Minibinder edits against a Lipomycetaceae pyridoxamine 5'-phosphate oxidase N-terminal domain-containing protein

The starting design was a helical minibinder of 76 residues: SSSFFSEEEIRRVLDKLIEEFKDELGPEDVEMLRNMSPEMLLTVMSHILESFKVSEEIRREFARLLRSFQYGDFDD

Its target was a pyridoxamine 5'-phosphate oxidase N-terminal domain-containing protein from Lipomycetaceae: MPILADAHEPVDAEEGCSLPAEVISCLKSARFLQLGTSYRDYPHVSLMNYTYIPKGDAVPYEEDAVIVMTSERQTKKFFNITVNSRVSILVHDWVSKQTTNNAPQGLTQFLLSMNQAELSSISATLNGRARIVDDDAEARFFKEKHLASNPTDARLFIDAENVAVIVVKVSSARVADVDNNIVNWKEPGAESTPQLNNAGPNGASHTNGTL

A model of the two together, with the target as the first chain:
Amino acid sequence: MPILADAHEPVDAEEGCSLPAEVISCLKSARFLQLGTSYRDYPHVSLMNYTYIPKGDAVPYEEDAVIVMTSERQTKKFFNITVNSRVSILVHDWVSKQTTNNAPQGLTQFLLSMNQAELSSISATLNGRARIVDDDAEARFFKEKHLASNPTDARLFIDAENVAVIVVKVSSARVADVDNNIVNWKEPGAESTPQLNNAGPNGASHTNGTL
Amino acid sequence: SSSFFSEEEIRRVLDKLIEEFKDELGPEDVEMLRNMSPEMLLTVMSHILESFKVSEEIRREFARLLRSFQYGDFDD
Repeated sequence: MPILADAHEPVDAEEGCSLPAEVISCLKSARFLQLGTSYRDYPHVSLMNYTYIPKGDAVPYEEDAVIVMTSERQTKKFFNITVNSRVSILVHDWVSKQTTNNAPQGLTQFLLSMNQAELSSISATLNGRARIVDDDAEARFFKEKHLASNPTDARLFIDAENVAVIVVKVSSARVADVDNNIVNWKEPGAESTPQLNNAGPNGASHTNGTL
Repeated sequence: SSSFFSEEEIRRVLDKLIEEFKDELGPEDVEMLRNMSPEMLLTVMSHILESFKVSEEIRREFARLLRSFQYGDFDD
């Protein structure tokens, strides 16, 4: 039995109709993400302000949870999405869940909680598909959701006519903690990321299921 | 590059925030904030603006930072 022929599915790969709780928590607490887009074999990465909309909260436009961003139409990320809907997202949980639900008593106490969270932070790599919202009513709906999570002065930039709404649906996730514990998740029927059975420089230390 | 310009603006808004809270912040707090990466700092400042009373000047400056994420990227 050849080692390559017995390359097992990752043992920690999970399927589910809903994002893992750790991913949801991360998306709710972060305010910014790194967006990966591409045209042919030319990748592009940009830092994006985003809003997470939980499953059920974007009906009738989206039944599943989505990530909403806005971009001027004359950007590289906008062009890439119009010709290639595949996107990647990197997001970090900088704010500790150990922070209480109560407002901090003062700025020093808030900063102390952040310092402790950095020692236990997680990161998530998300893969999915992005679309540009063409319908004016749908665009208005998502812009208002995005504005609700941003300073009121941001309306001048988010609600401008030349600004497009980008909606991302996530189909798979890889979650890593500071100790290199890796959890993989994917939506049922999601297309798998191409993988090589003979791991190269990427090393098996970050992948539990790779031989 | 646009990344260099954005970091400078982030640090400028941070300086205003530190000055506004100078009576609450100790030297170790200021050091921690100044050593944060730009991405972490954006998240932290966003949470500060949500959780604490902050002057309208700083709120407007932070909103202007958010514009850069919609900004056109040049291929010059």

The binder's first three helices gathered around a target helix carrying L107, F110, L111 and M114. The third also reached target R31 and F32, while the fourth lay across target strands near F157 and led into a tail beside target K76. All structures and binding outcomes here are computed predictions, not measurements.

A script edited the running best, initially the starting design. Residues below belong to the binder unless marked as the target's.

The L33I+E39T+E50D+Y71W variant was predicted to engage the target more weakly than the starting design. T39 lost the glutamate's hydrogen bond to target Q34 and its packing on target L47. I33 still touched target L111, D50 kept the salt bridge to target R31, and W71 settled against target E72. Shortening residue 39 may have hurt, but it was not tested alone.

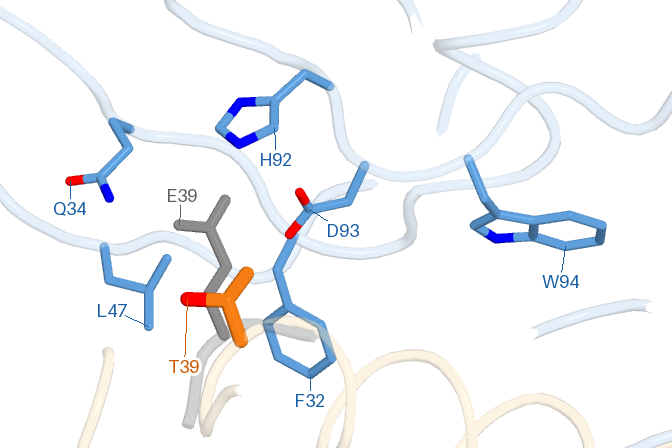
E39T near target Q34, L47 and W94, with the old side chain gray, the new one orange and target residues blue. Each close-up shows one of several predicted models, with close polar atoms joined by dashes; a bond that most other predictions lack is treated as absent in the text.

For the L33I+R60S variant, predicted affinity declined. R60 had only grazed target D153, and serine made no lasting contact. I33 remained on target L111, but, as in the previous design, D29 slipped off that leucine and F52 off target P104. Isoleucine's branching close to the backbone may have disturbed the nearby packing.

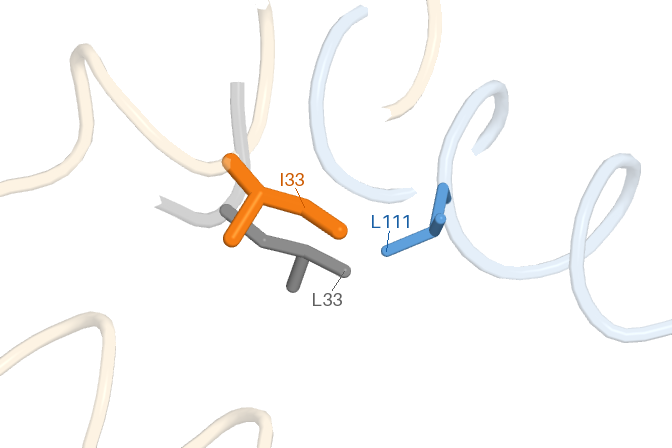
L33I beside target L111.

S51A+L66E+R67M+G72Q produced looser modelled binding than the running best. L66 had packed against target F32, N49, N150 and P151, whereas E66 kept only target F32. M67 added target N49 and I158 to the arginine's contact with target F157, and A51 and Q72 contributed little. A carboxylate beside an aromatic ring was one possible cost.

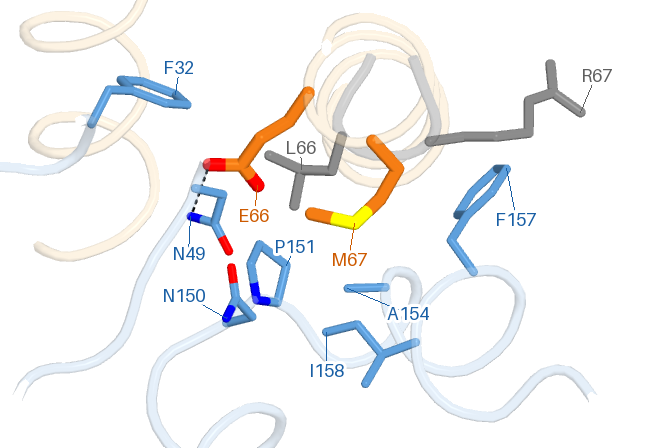
L66E and R67M among target F32, N49, P151 and F157.

S2N+L66Q+F74K+D75I came out a predicted winner for binding and became the running best. Two previously idle tail positions engaged: K74 formed a salt bridge with target E72, and I75 lay along target Q74, T75 and K76, bonding backbone to backbone with the first. R67 also paired with target E72. Uncharged Q66 touched target F32 and F157, while N2 stayed clear. The tail seemed the likeliest source of the gain, though no edit was isolated.

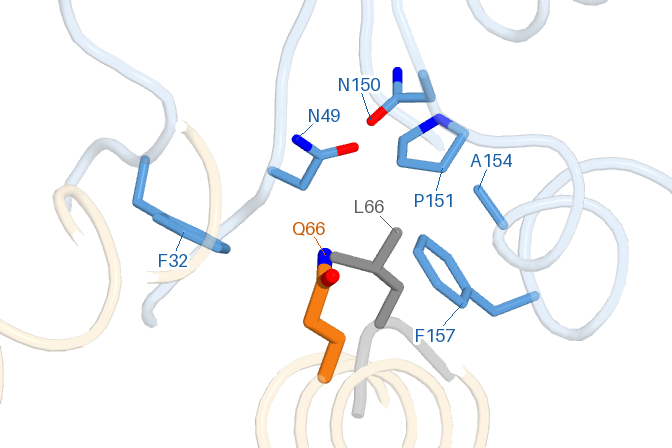
L66Q near target F32, N49 and F157.

The N2Y+S46Y+H47D+I75K variant was expected to associate about as readily as the running best and was not kept. Y46 extended beyond target R31 to target F32 and the S149 to P151 stretch. D47 traded histidine's hydrogen bonds for a salt bridge with target R31. K75 kept the backbone bond but shifted its packing to target F79, and Y2 was idle. Gains and losses may have cancelled.

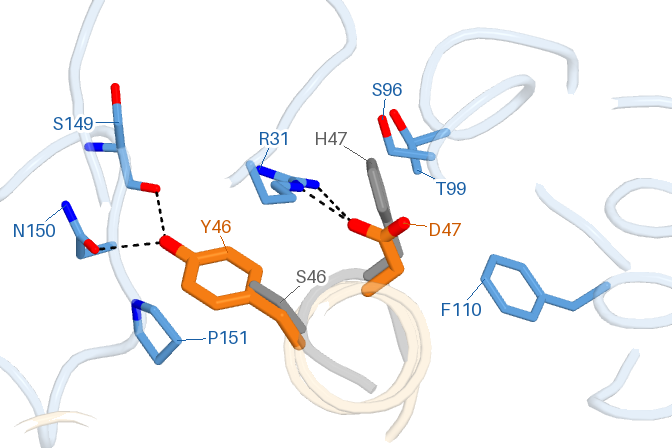
H47D and S46Y around target R31, F110, N150 and P151.

The F52G+I75V variant's modelled engagement faded. F52 had covered target P104, G106, L107 and F110, and glycine left that greasy patch without its aromatic partner. V75 held on to target Q74 but no longer packed against target T75 or K76. Both edits removed hydrophobic surface, with the phenylalanine probably the greater loss.

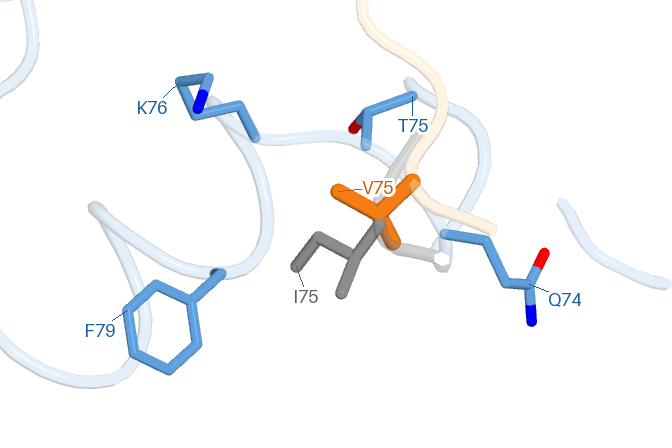
I75V beside target Q74, T75, K76 and F79.

For D29Y+Q66P, predicted affinity fell sharply. Y29 exchanged the hydrogen bond to target T108 for broader packing on target T108, L111 and L112. P66 kept target F157 but traded target F32 for target N49. Proline lacks the backbone hydrogen that a helix needs, so strain in the fourth helix was a plausible cause.

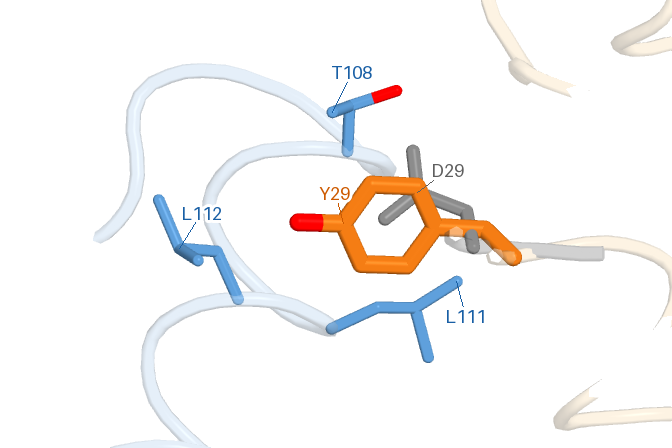
D29Y against target T108, L111 and L112.

L33M+H47K gave tighter predicted binding and became the running best. M33 rested on target L111 as leucine had, and D29 gained packing on target T108. K47 retained target F110 and the bond to the backbone of target S29, but lost hydrogen bonds to target R31 and Q98 and brought a like charge near that arginine. The contacts did not readily explain the gain.

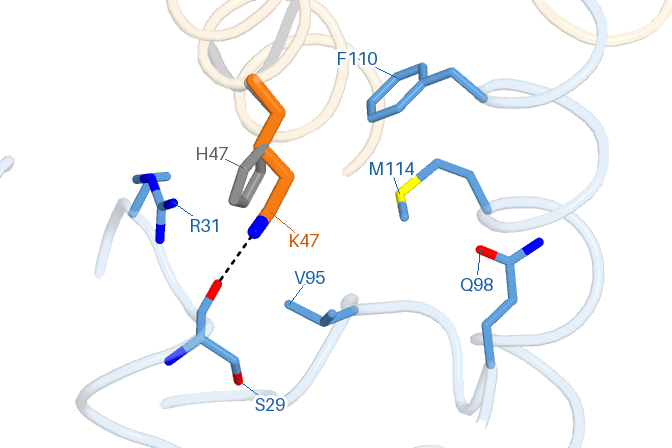
H47K among target S29, R31, Q98 and F110.

E24R+E39Q+M40V+I48L was neutral for modelled binding and was set aside. Positions 24 and 39 only brushed the target before and after. V40 still met target W94 and E118, and L48 still met target L107 and F110, suggesting that these sites accepted more than one aliphatic shape.

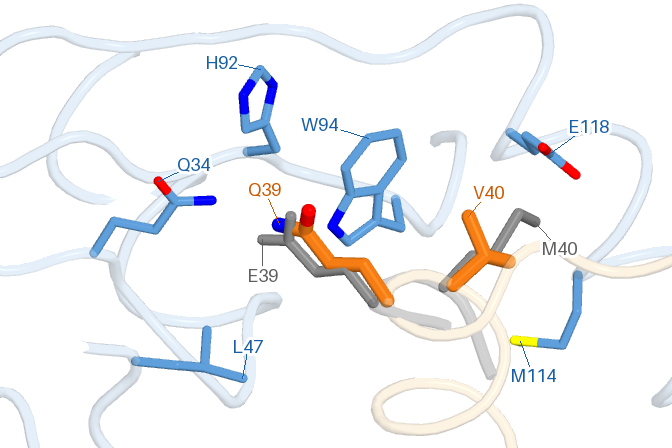
M40V and E39Q near target Q34, H92, W94 and E118.

The K47S+Y71N variant was predicted to associate as readily as the running best, which stayed in place. S47 kept only target F110. Y71 had by then nestled among target T70, S71, E72, F157 and V163, whereas N71 reached only target E72, and R67 lost its salt bridge. New contacts from S46, R64 and Q66 may have compensated for these losses.

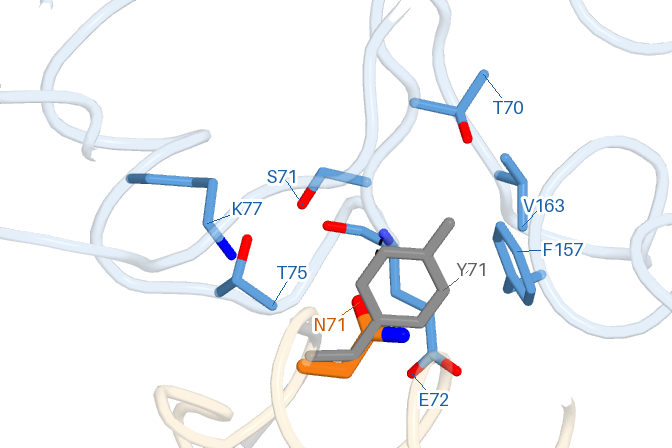
Y71N near target T70, S71, E72, F157 and V163.

The T43V+Q70M variant's predicted engagement intensified, making it the running best. V43, with a methyl in place of threonine's hydroxyl, moved from target W94 to target F32 and V95. M70 gave up a hydrogen bond to the backbone of target N49, kept packing on target M48 and N49, and added target F157. K47 also drew away from target R31. Both edits put nonpolar groups against nonpolar surface, which probably helped, though their shares were unknown.

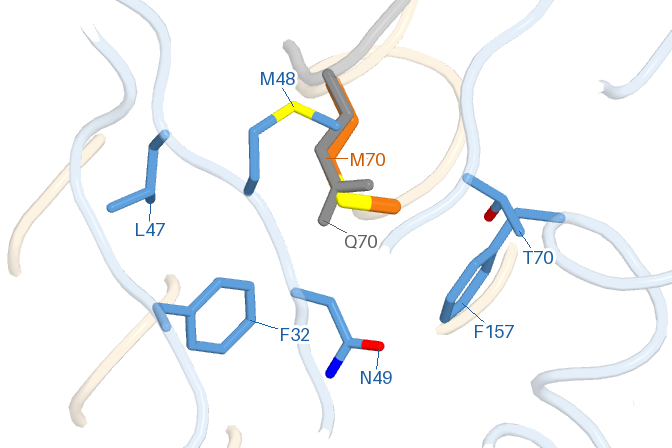
Q70M among target M48, N49 and F157.

For D29M+K47I, computed affinity held steady, and the edits were dropped. M29 lost the hydrogen bond to target T108 but added packing on target L112. I47 kept target F110 and exchanged target T99 for target R31, V95 and S96. Since methionine made the same trade as tyrosine had, the earlier steep fall looked more attributable to Q66P than to the missing bond.

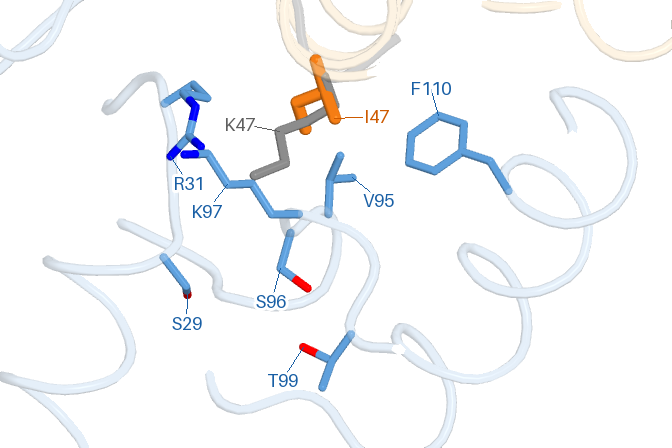
K47I near target R31, V95, S96, T99 and F110.

I48P+R59N produced far looser predicted binding, and the binder could not be placed reliably. I48 had sat against target L107 and F110, while R59 had only skimmed target D153. Proline may have distorted the third helix at a central contact, although a role for R59 could not be excluded.

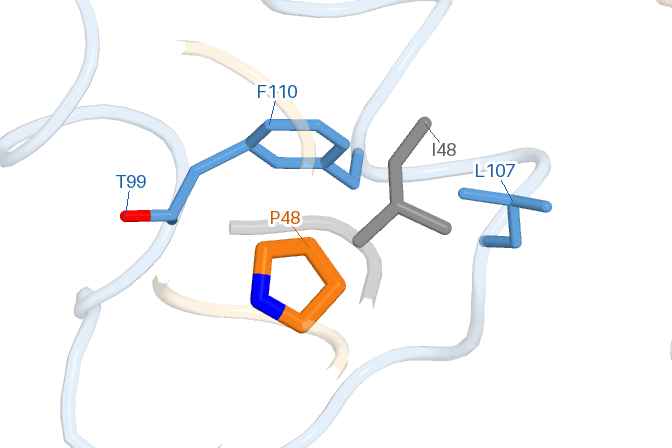
I48P with target T99, L107 and F110.

R60Q+I75F came out neutral for predicted binding and was not carried forward. Q60 stayed as peripheral as the arginine. F75 left target Q74 and T75, losing the backbone bond, and leaned on target K76 and F79 instead. The tail apparently had more than one workable arrangement.

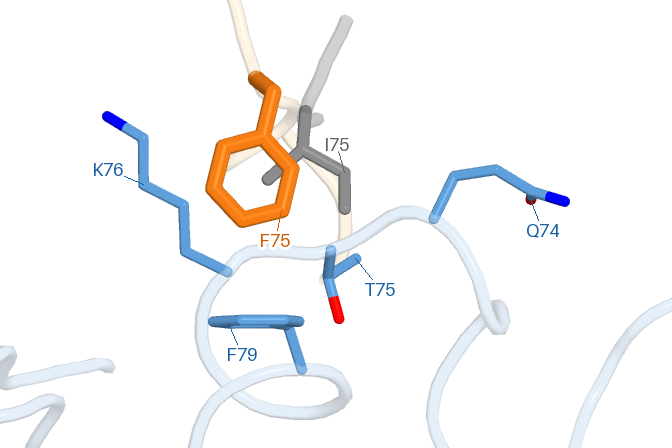
I75F beside target Q74, T75, K76 and F79.

The R59Y+D73N variant was expected to associate far less readily than the running best, and no trustworthy bound structure emerged. D73 had packed on target H44, T75 and K76, bonded to the backbone of target K76 and K77, and formed a salt bridge with the latter. Removing its charge may have released the tail. However, both designs that changed R59 lost their placement, so that arginine may have mattered despite its faint contact.

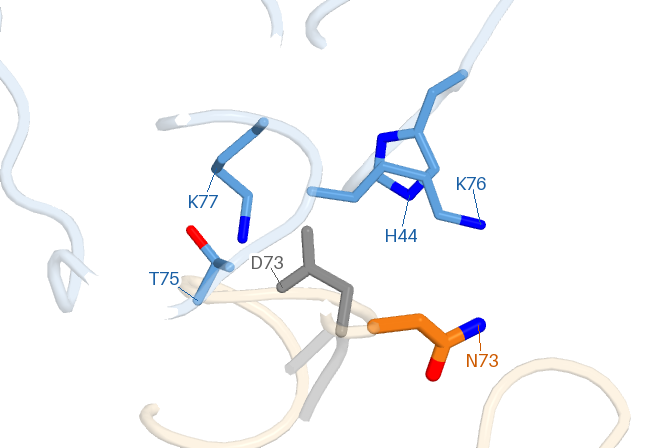
D73N with target H44, T75, K76 and K77.

The A63M+R67S variant's modelled engagement weakened. M63 kept target D153 but traded target L156 for target P151 and A154. S67 still touched target F157, yet lost the salt bridge to target E72 and the bond to the backbone of target L156. That bridge had been lost before without a net penalty, so crowding by methionine or disengagement from target L156 may also have counted.

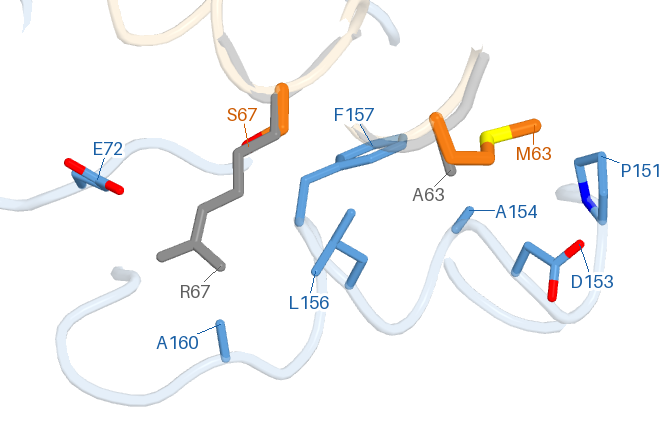
A63M and R67S near target E72, D153, L156 and F157.

The best design overall carried S2N+L33M+T43V+H47K+L66Q+Q70M+F74K+D75I and was predicted to bind far better than the start, with a confidently modelled interface: SNSFFSEEEIRRVLDKLIEEFKDELGPEDVEMMRNMSPEMLLVVMSKILESFKVSEEIRREFARLQRSFMYGDKID

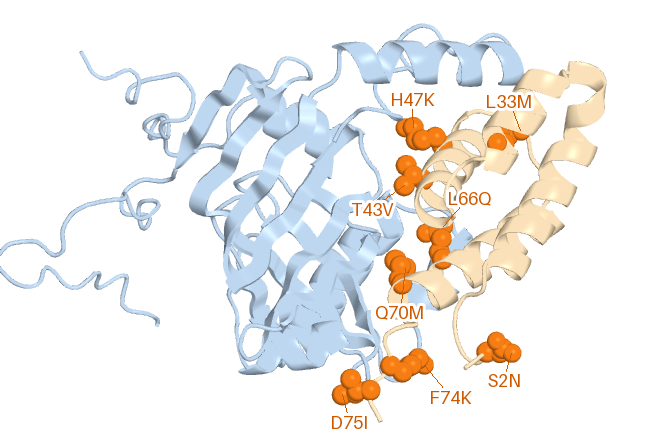
The whole final complex, with the target pale blue, the binder pale orange and side chains that differ from the start as orange spheres.

Overall, the predictions favored hydrophobic cover for target L107, F110, L111 and M114, supplied by F21, L25, M32, M33, V44, an aliphatic residue at 48 and aromatic F52. They also favored nonpolar V43 against target F32 and V95, and M70 against target M48 and F157. At the polar end, the preferred arrangement had acidic D73 beside target K77, basic R67 and K74 beside target E72, and a sizeable side chain at 75. Position 47 tolerated varied chemistry while staying in touch with target F110, and position 29 accepted aspartate or methionine.

The predictions argued against proline within the third or fourth helix, glycine at 52, isoleucine at 33, glutamate at 66, bulk at 63, and replacing R59, R67 or D73. Because edits always came in groups, each of these preferences remained an inference.